The starting design is an antibody Fv that sits against a largely helical patch on the Ras-binding domain of the human PI3K catalytic subunit alpha. All structures and binding outcomes here come from a structure prediction model, and none has been measured in an assay.

The target: KGQIIVVIWVIVSPNNDKQKYTLKINHDCVPEQVIAEAIRKKTRSMLLSSEQLKLCVLEYQGKYILKVCGCDEYFLEKYPLSQYKYIRSCIMLGRMPNLMLMA

The starting Fv: VH: QVQLVQSGAEVKKPGSSVKVSCKASGYTFTDSLINWVRQAPGQGLEYLGIIRVDDDIINYNEKFKGRVTITADKSTSTAYMELSSLRSEDTAVYYCARSASEPTSEDDYRYVWGQGTMVTVSS VL: DVVMTQSPLSLPVTLGQPASISCRSSQSLRLYTLITSLYWFQQRPGQSPRRLIYQASTRDSGVPDRFSGSGSGTDFTLKISRVEAEDVGVYYCMQSRHMPHTFGQGTKLEIK

Structure prediction before any mutation:
């Protein structure tokens, strides 16, 4: 209850390939928390220790923001996801939000 | 507080196998990366492999991949390393070492070693 | 495999004097921008190793501040500002950026 499924797209060097990560998260999460969950999923196979993972998350949170795929809507503030119009619209229509990590 | 206790010393013949246990206490066992490292007498440290206990993701040093098996038993909070087809050059002290694997761990800065298990391989 | 090369391999030091141990890796140990996967361990005679430094320069809890780590990329240094009798032992660098994890050869620190 209170969970939503969000798709996060990440550009992977060097070929600019896109990788997608499907997250089940609380709709009260703020964008920084969503980035953290995406990075945890992205790095799972690397067998990182807790301190390495914390630093990796901090790097992405400091360098990236979430953007709606296909339009110029950015999640710049620290509001719960449920307060963003795009997210509410996706929930109402029964669709999974698609966001991209942008530099 | 955080403690790793290993099984006792073993004397083995060439061609046999040994299984070393590493029992953990003082923390949530699934919040672990368990590393296995050995040290031959008078020599340096040599890495064997690592397991993330939560989901049993393992990476082996390819030098030993055909002979080493690493497992974990969540019900007993014990990790195991088994080395097969023993040779005299496998004579060493075998260590387990733990670091935290959970991003929210309060113990994420501690890296704890077991006391070591001497394995002697002689004909 | 990433080769970790330590120098010197034997380090006799007078009590109270500084000591410096070099560690070089055959490949960069940087992960992304913020992570340098380089560790320093101390093994006193007859004991299991203990971690001194992680992330190239961060001391573990309970490690005296006379120990410091520095470096980035492929070149790293462990320094002891004033060597004490309890510092006798073998010091190893280890990298965890690349699998398998690999150790340097060790540096034996002795009081002369």
């Amino acid at each position: 209850k209170g969970q939503i499924i969000v798709v996060i797209w990440v550009i992977v060097s060097p070929n600019n390939d896109k990788q997608k990560y499907t997250l089940k998260i609380n709709h009260d999460c703020v964008p920084e928390q969503v980035i953290a969950e995406a990075i945890r999923k992205k790095t799972r196979s690397m067998l990182l220790s807790s301190e390495q993972l914390k630093l990796c998350v901090l790097e992405y949170q400091g360098k990236y923001i979430l953007k709606v795929c296909g339009c110029d809507e950015y999640f710049l503030e620290k509001y719960p996801l449920s307060q963003y119009k795009y997210i509410r619209s996706c929930i109402m229509l029964g669709r999974m939000p698609n966001l991209m990590l942008m530099a | 507080q955080v403690q790793l206790v290993q099984s006792g010393a073993e004397v083995k013949k060439p061609g046999s196998s040994v299984k070393v246990s590493c029992k953990a206490s003082g923390y949530t066992f699934t919040d672990s990366l368990i590393n296995w490292v050995r040290q031959a007498p008078g020599q340096g440290l040599e890495y064997l492999g690592i397991i993330r206990v939560d989901d049993d993701i393992i990476n082996y040093n390819e030098k030993f991949k055909g002979r080493v098996t690493i497992t974990a038993d969540k019900s007993t909070s014990t990790a195991y390393m088994e080395l097969s087809s023993l040779r005299s050059e496998d004579t060493a002290v075998y260590y387990c070492a733990r670091s935290a694997s959970e991003p929210t761990s309060e113990d994420d800065y501690r890296y704890v070693w077991g006391q070591g298990t001497m394995v002697t391989v002689s004909s | 495999d990433v080769v970790m090369t330590q120098s010197p391999l034997s380090l006799p030091v007078t009590l109270g004097q500084p000591a410096s141990i070099s560690c070089r890796s055959s490949q960069s140990l940087r992960l992304y921008t913020l992570i340098t996967s380089l560790y320093w361990f101390q093994q006193r005679p007859g004991q299991s190793p203990r971690r001194l430094i992680y992330q190239a320069s961060t001391r573990d809890s309970g490690v005296p501040d006379r120990f410091s780590g520095s470096g980035s990329g492929t070149d790293f240094t462990l320094k002891i500002s004033r060597v004490e009798a309890e510092d006798v032992g073998v010091y190893y660098c280890m990298q965890s950026r690349h699998m398998p994890h690999t150790f340097g050869q060790g540096t034996k620190l002795e009081i002369k």

Binder residues carry H: or L: for the heavy or light chain, target residues have no prefix, and numbering runs sequentially along each chain. CDR-H2 meets R44 and L47, while CDR-H3 reaches S50, L53 and K54. The light chain hydrogen-bonds to E51 and Q52 and lays CDR-L1 along the helix out to E59.

What happens when H:I57Y, H:E102T and L:I35V arrive together? H:I57 rests on L47, H:E102 grazes S50, and L:I35 lies against Q52, L55 and C56. Predicted affinity rises, and this mutant becomes the parent sequence. The tyrosine covers S45 as well as L47, the threonine's backbone hydrogen-bonds to S50, and the valine gives up C56, which L:L31 now touches. A closer fit may explain the gain, though no single swap can be credited.

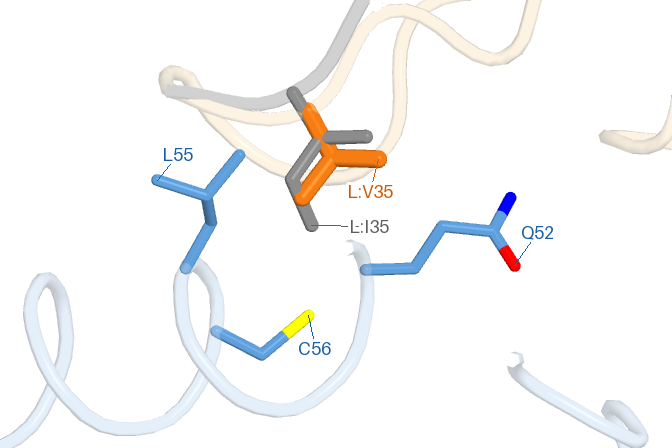
L:I35V beside Q52, L55 and C56, with the old side chain gray, the new one orange and target residues blue. In every panel, a dashed line is a polar contact in that particular model; the text goes by what most predictions agree on, which may be fewer bonds.

Does L:T33I make a difference? The threonine sits against E59 and hydrogen-bonds to it through both backbone and side chain. Predicted affinity stays about level, so the parent sequence stands. Isoleucine loses the hydroxyl's bond but keeps the backbone bond and the packing, suggesting that the hydroxyl is dispensable.

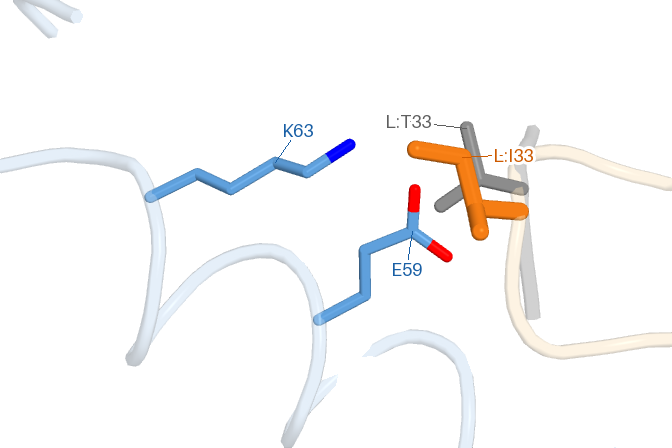
L:T33I with the target's E59 and K63.

What about L:S37Q, which replaces a serine hydrogen-bonded to Q52? The calculation has no real preference, and the serine stays. Glutamine also bonds to Q52 and leans against it, while another bond to Q52 passes from L:S96 to L:Y39. This looks like an even trade.

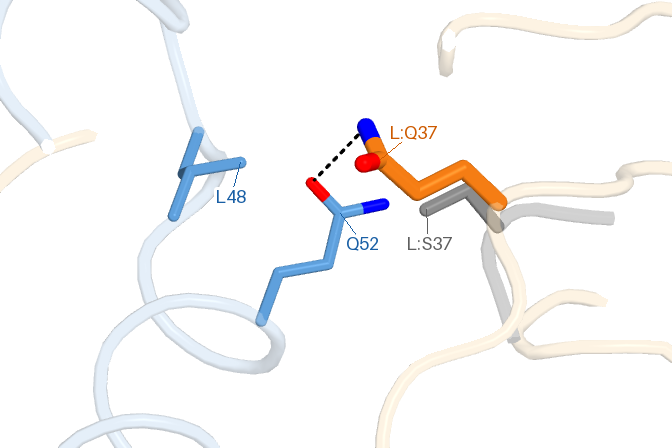
L:S37Q near L48 and Q52.

How does H:Y109W fare, given that the tyrosine lies against E51? It is expected neither to help nor to hurt, and is not kept. Tryptophan finds no stable contact, but neighboring H:D108 settles against E51 and K54, perhaps compensating.

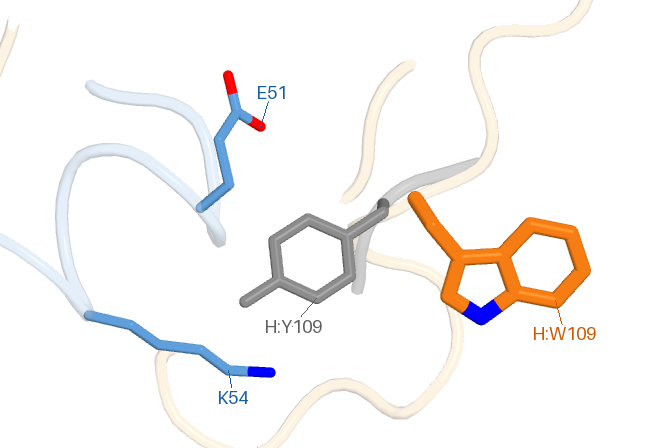
H:Y109W shown with E51 and K54.

What comes of combining H:Y57N, L:L31Y and L:L34N? H:Y57 covers S45 and L47, L:L31 nestles among M46, L48 and C56, and L:L34 touches E59. The combination is predicted to diminish binding sharply and is dropped. H:N57 loses S45, L:Y31 loses C56, and L:N34 retains only its backbone bond to E59. Thinner packing at several sites is a plausible cause, though the swaps' shares cannot be separated.

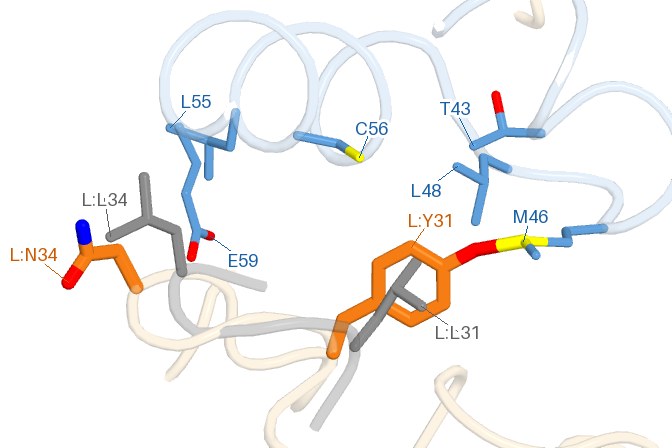
L:L31Y and L:L34N amid target residues including M46, L48, C56 and E59.

And L:S96N, where a CDR-L3 serine hydrogen-bonds to Q52? The swap is slightly favored by the calculation and joins the parent sequence. Asparagine bonds to Q52 through both side chain and backbone. An amide can donate and accept hydrogen bonds, which probably makes it a good partner for the target's glutamine.

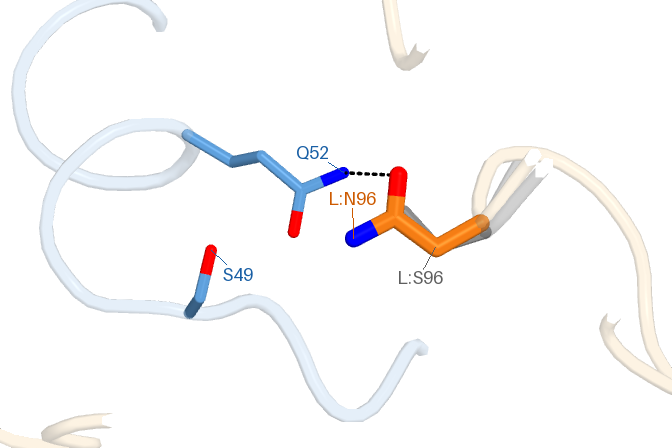
L:S96N next to S49 and Q52.

What do H:R52E, H:D55Y and L:N96Y do together? H:R52 lies on R44 and L47 and bonds to the R44 backbone, H:D55 forms a salt bridge with R44, and L:N96 holds Q52. Predicted affinity falls steeply, and the parent sequence is retained. The model cannot place this mutant reliably, so its contacts cannot be read. Removing polar partners of both R44 and Q52 may be too much at once.

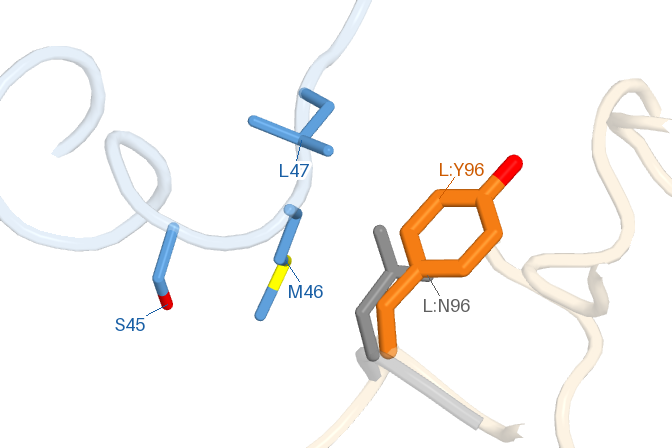
L:N96Y near S45, M46 and L47, with the parent overlaid on the mutant's modelled pose.

How about H:S101Q, H:Y109N and L:Y39K? H:S101 skims L48, S50 and L53, H:Y109 rests on S50 and E51 and bonds to K54, and L:Y39 bonds to S49 and E51. This mutant is expected to reduce affinity and is set aside. The glutamine and asparagine only brush the target, while the lysine forms a salt bridge with E51. Charge pairing apparently fails to repay the loss of the tyrosines' packing and hydrogen bonds.

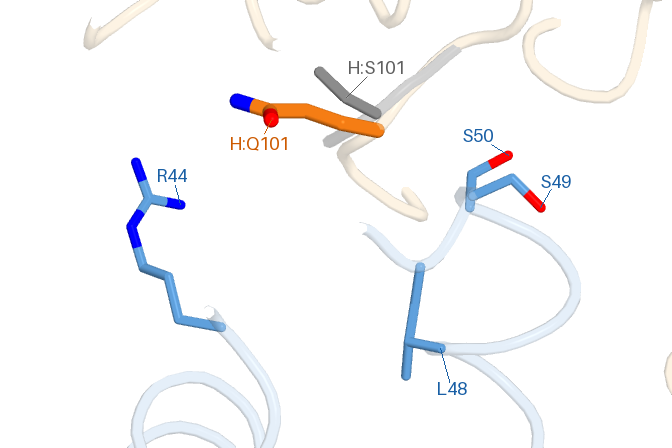
H:S101Q with R44, L48, S49 and S50.

Where do H:R52F, H:P103D and the reversion L:N96S lead? The arginine engages R44 and L47, the proline touches R40 and L53, and the asparagine bonds to Q52. The mutant is strongly disfavored by the calculation and is discarded. The Fv sits differently, with H:F52 on R44 and S45, the H:D103 backbone bonded to S50, and L:S96 over by M46 and L47. The old contacts may have jointly fixed its orientation.

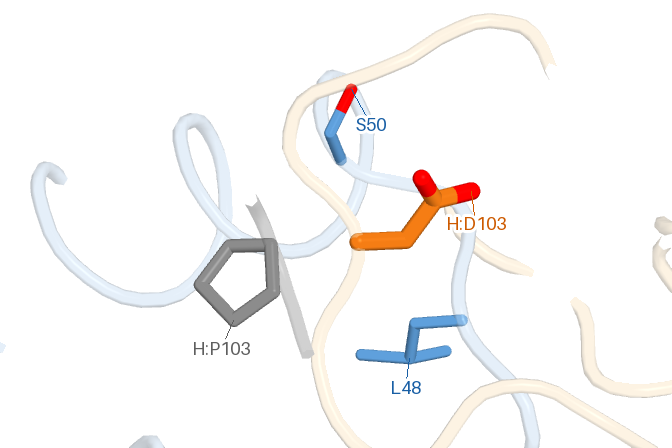
H:P103D near L48 and S50, with the parent overlaid on the mutant's modelled pose.

What follows from H:D54Q, H:Y57T and H:A100L? The aspartate has no lasting contact in the parent, the tyrosine covers S45 and L47, and the alanine pairs backbone to backbone with S50. Predicted affinity hardly moves, and none is adopted. The glutamine grazes R44, the threonine keeps L47, and the leucine preserves the backbone bond. Unless opposing effects cancel, these positions seem fairly tolerant.

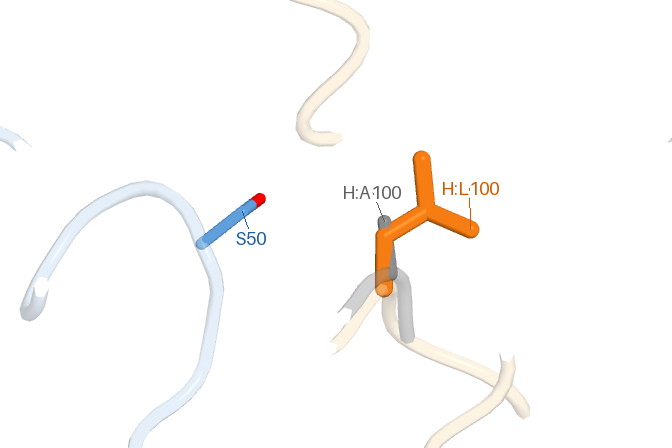
H:A100L beside the target's S50.

How does the interface take H:A100R, H:Y109N and L:L34Y? Beforehand, the H:A100 backbone bonds to S50, H:Y109 meets S50, E51 and K54, and L:L34 holds E59. The set is expected to hurt, so the parent sequence stays. H:R100 and L:Y34 keep their predecessors' contacts, while H:N109 trades packing and the K54 bond for hydrogen bonds to S50 and E51. This asparagine has now appeared in two disfavored mutants, hinting that bulk matters here, although other swaps accompany it both times.

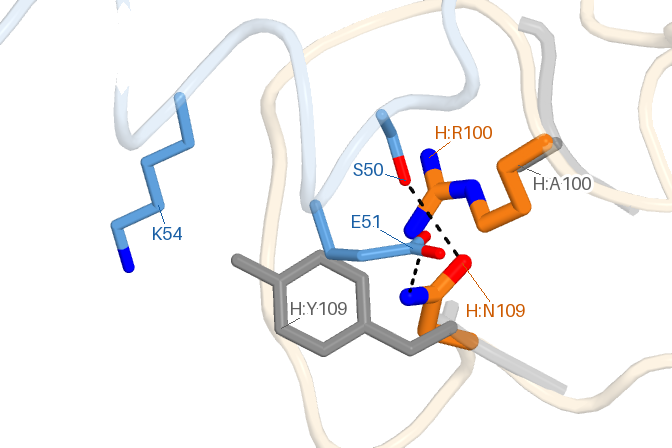
H:Y109N and H:A100R with S50, E51 and K54.

Does L:Y54H matter, at a framework tyrosine resting on E51? Predicted binding is essentially unchanged, and the tyrosine remains. The smaller histidine scarcely reaches E51, so that contact probably contributes little.

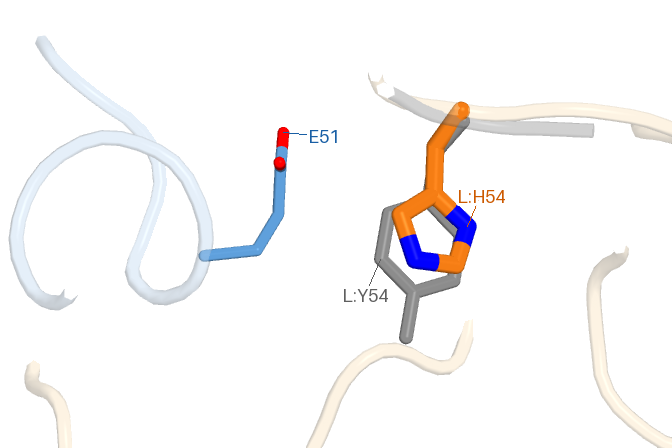
L:Y54H alongside E51.

What if L:T33K puts a lysine where threonine hydrogen-bonds to and presses against E59? Predicted affinity falls, and the swap is rejected. Despite the opposite charges, no salt bridge appears, and only the backbone bond survives. Isoleucine kept the packing at no apparent cost, so a compact, branched side chain may matter more here than charge.

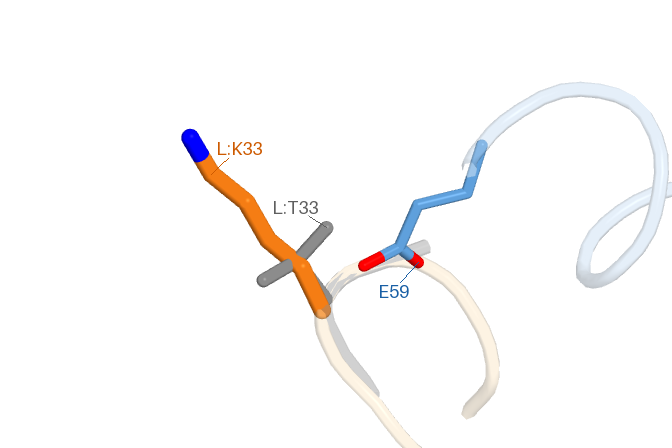
L:T33K next to E59.

What does H:P103L do, at the proline touching R40 and L53? It is predicted to boost binding slightly and is carried forward. Leucine keeps both contacts and adds K54 and V57, while the H:S105 backbone gains a bond to K54. The longer nonpolar side chain likely covers more of the helix face.

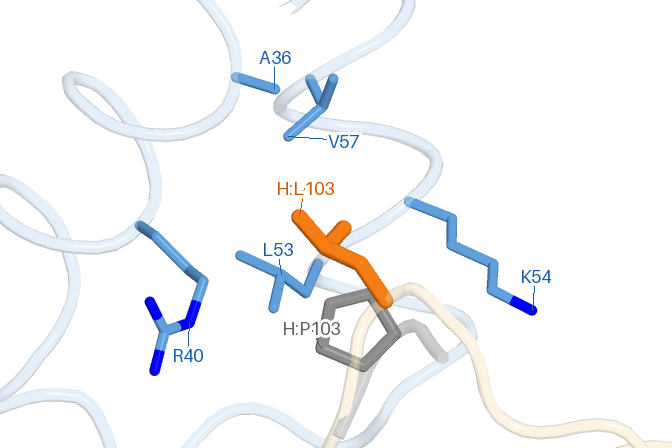
H:P103L among A36, R40, L53, K54 and V57.

That mutant is the best design overall. It carries H:I57Y, H:E102T, H:P103L, L:I35V and L:S96N, has a confidently modelled interface, and is strongly favored over the start by the calculation.

Its sequence: VH: QVQLVQSGAEVKKPGSSVKVSCKASGYTFTDSLINWVRQAPGQGLEYLGIIRVDDDYINYNEKFKGRVTITADKSTSTAYMELSSLRSEDTAVYYCARSASTLTSEDDYRYVWGQGTMVTVSS VL: DVVMTQSPLSLPVTLGQPASISCRSSQSLRLYTLVTSLYWFQQRPGQSPRRLIYQASTRDSGVPDRFSGSGSGTDFTLKISRVEAEDVGVYYCMQNRHMPHTFGQGTKLEIK

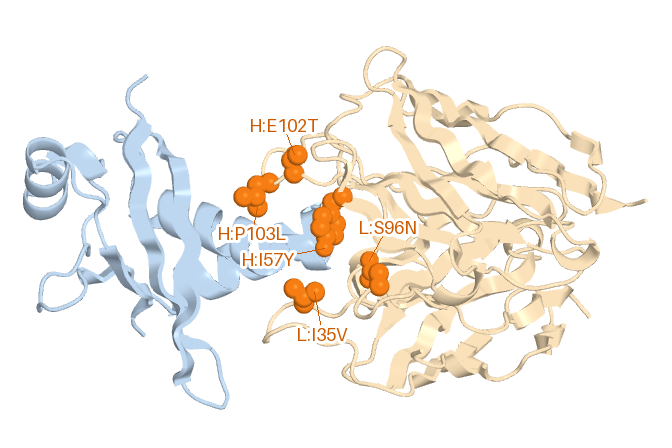
The final complex, with the target pale blue, the binder pale orange and side chains that differ from the start as orange spheres.

For this target, the predictions favor close packing supported by hydrogen bonds. The clearest preferences, each slight but isolated by a single swap, are a leucine at H:103 reaching L53, K54 and V57, and an asparagine at L:96 facing Q52. Against E59, L:33 appears to want a branched residue such as threonine or isoleucine. S50 is held largely by the CDR-H3 backbone, which may leave some freedom at H:100.

Evidence from combined swaps is less certain. It supports keeping H:R52 and H:D55 around R44, leucines at L:31 and L:34 against the M46, L48 and C56 patch and E59 respectively, a tyrosine at L:39 by E51, and an aromatic residue at H:109. The calculation tends to disfavor replacing several packing residues with polar ones, or disturbing the R44 and Q52 contacts together. Nor does it reward placing a lysine by E51 or E59 at the expense of an existing fit.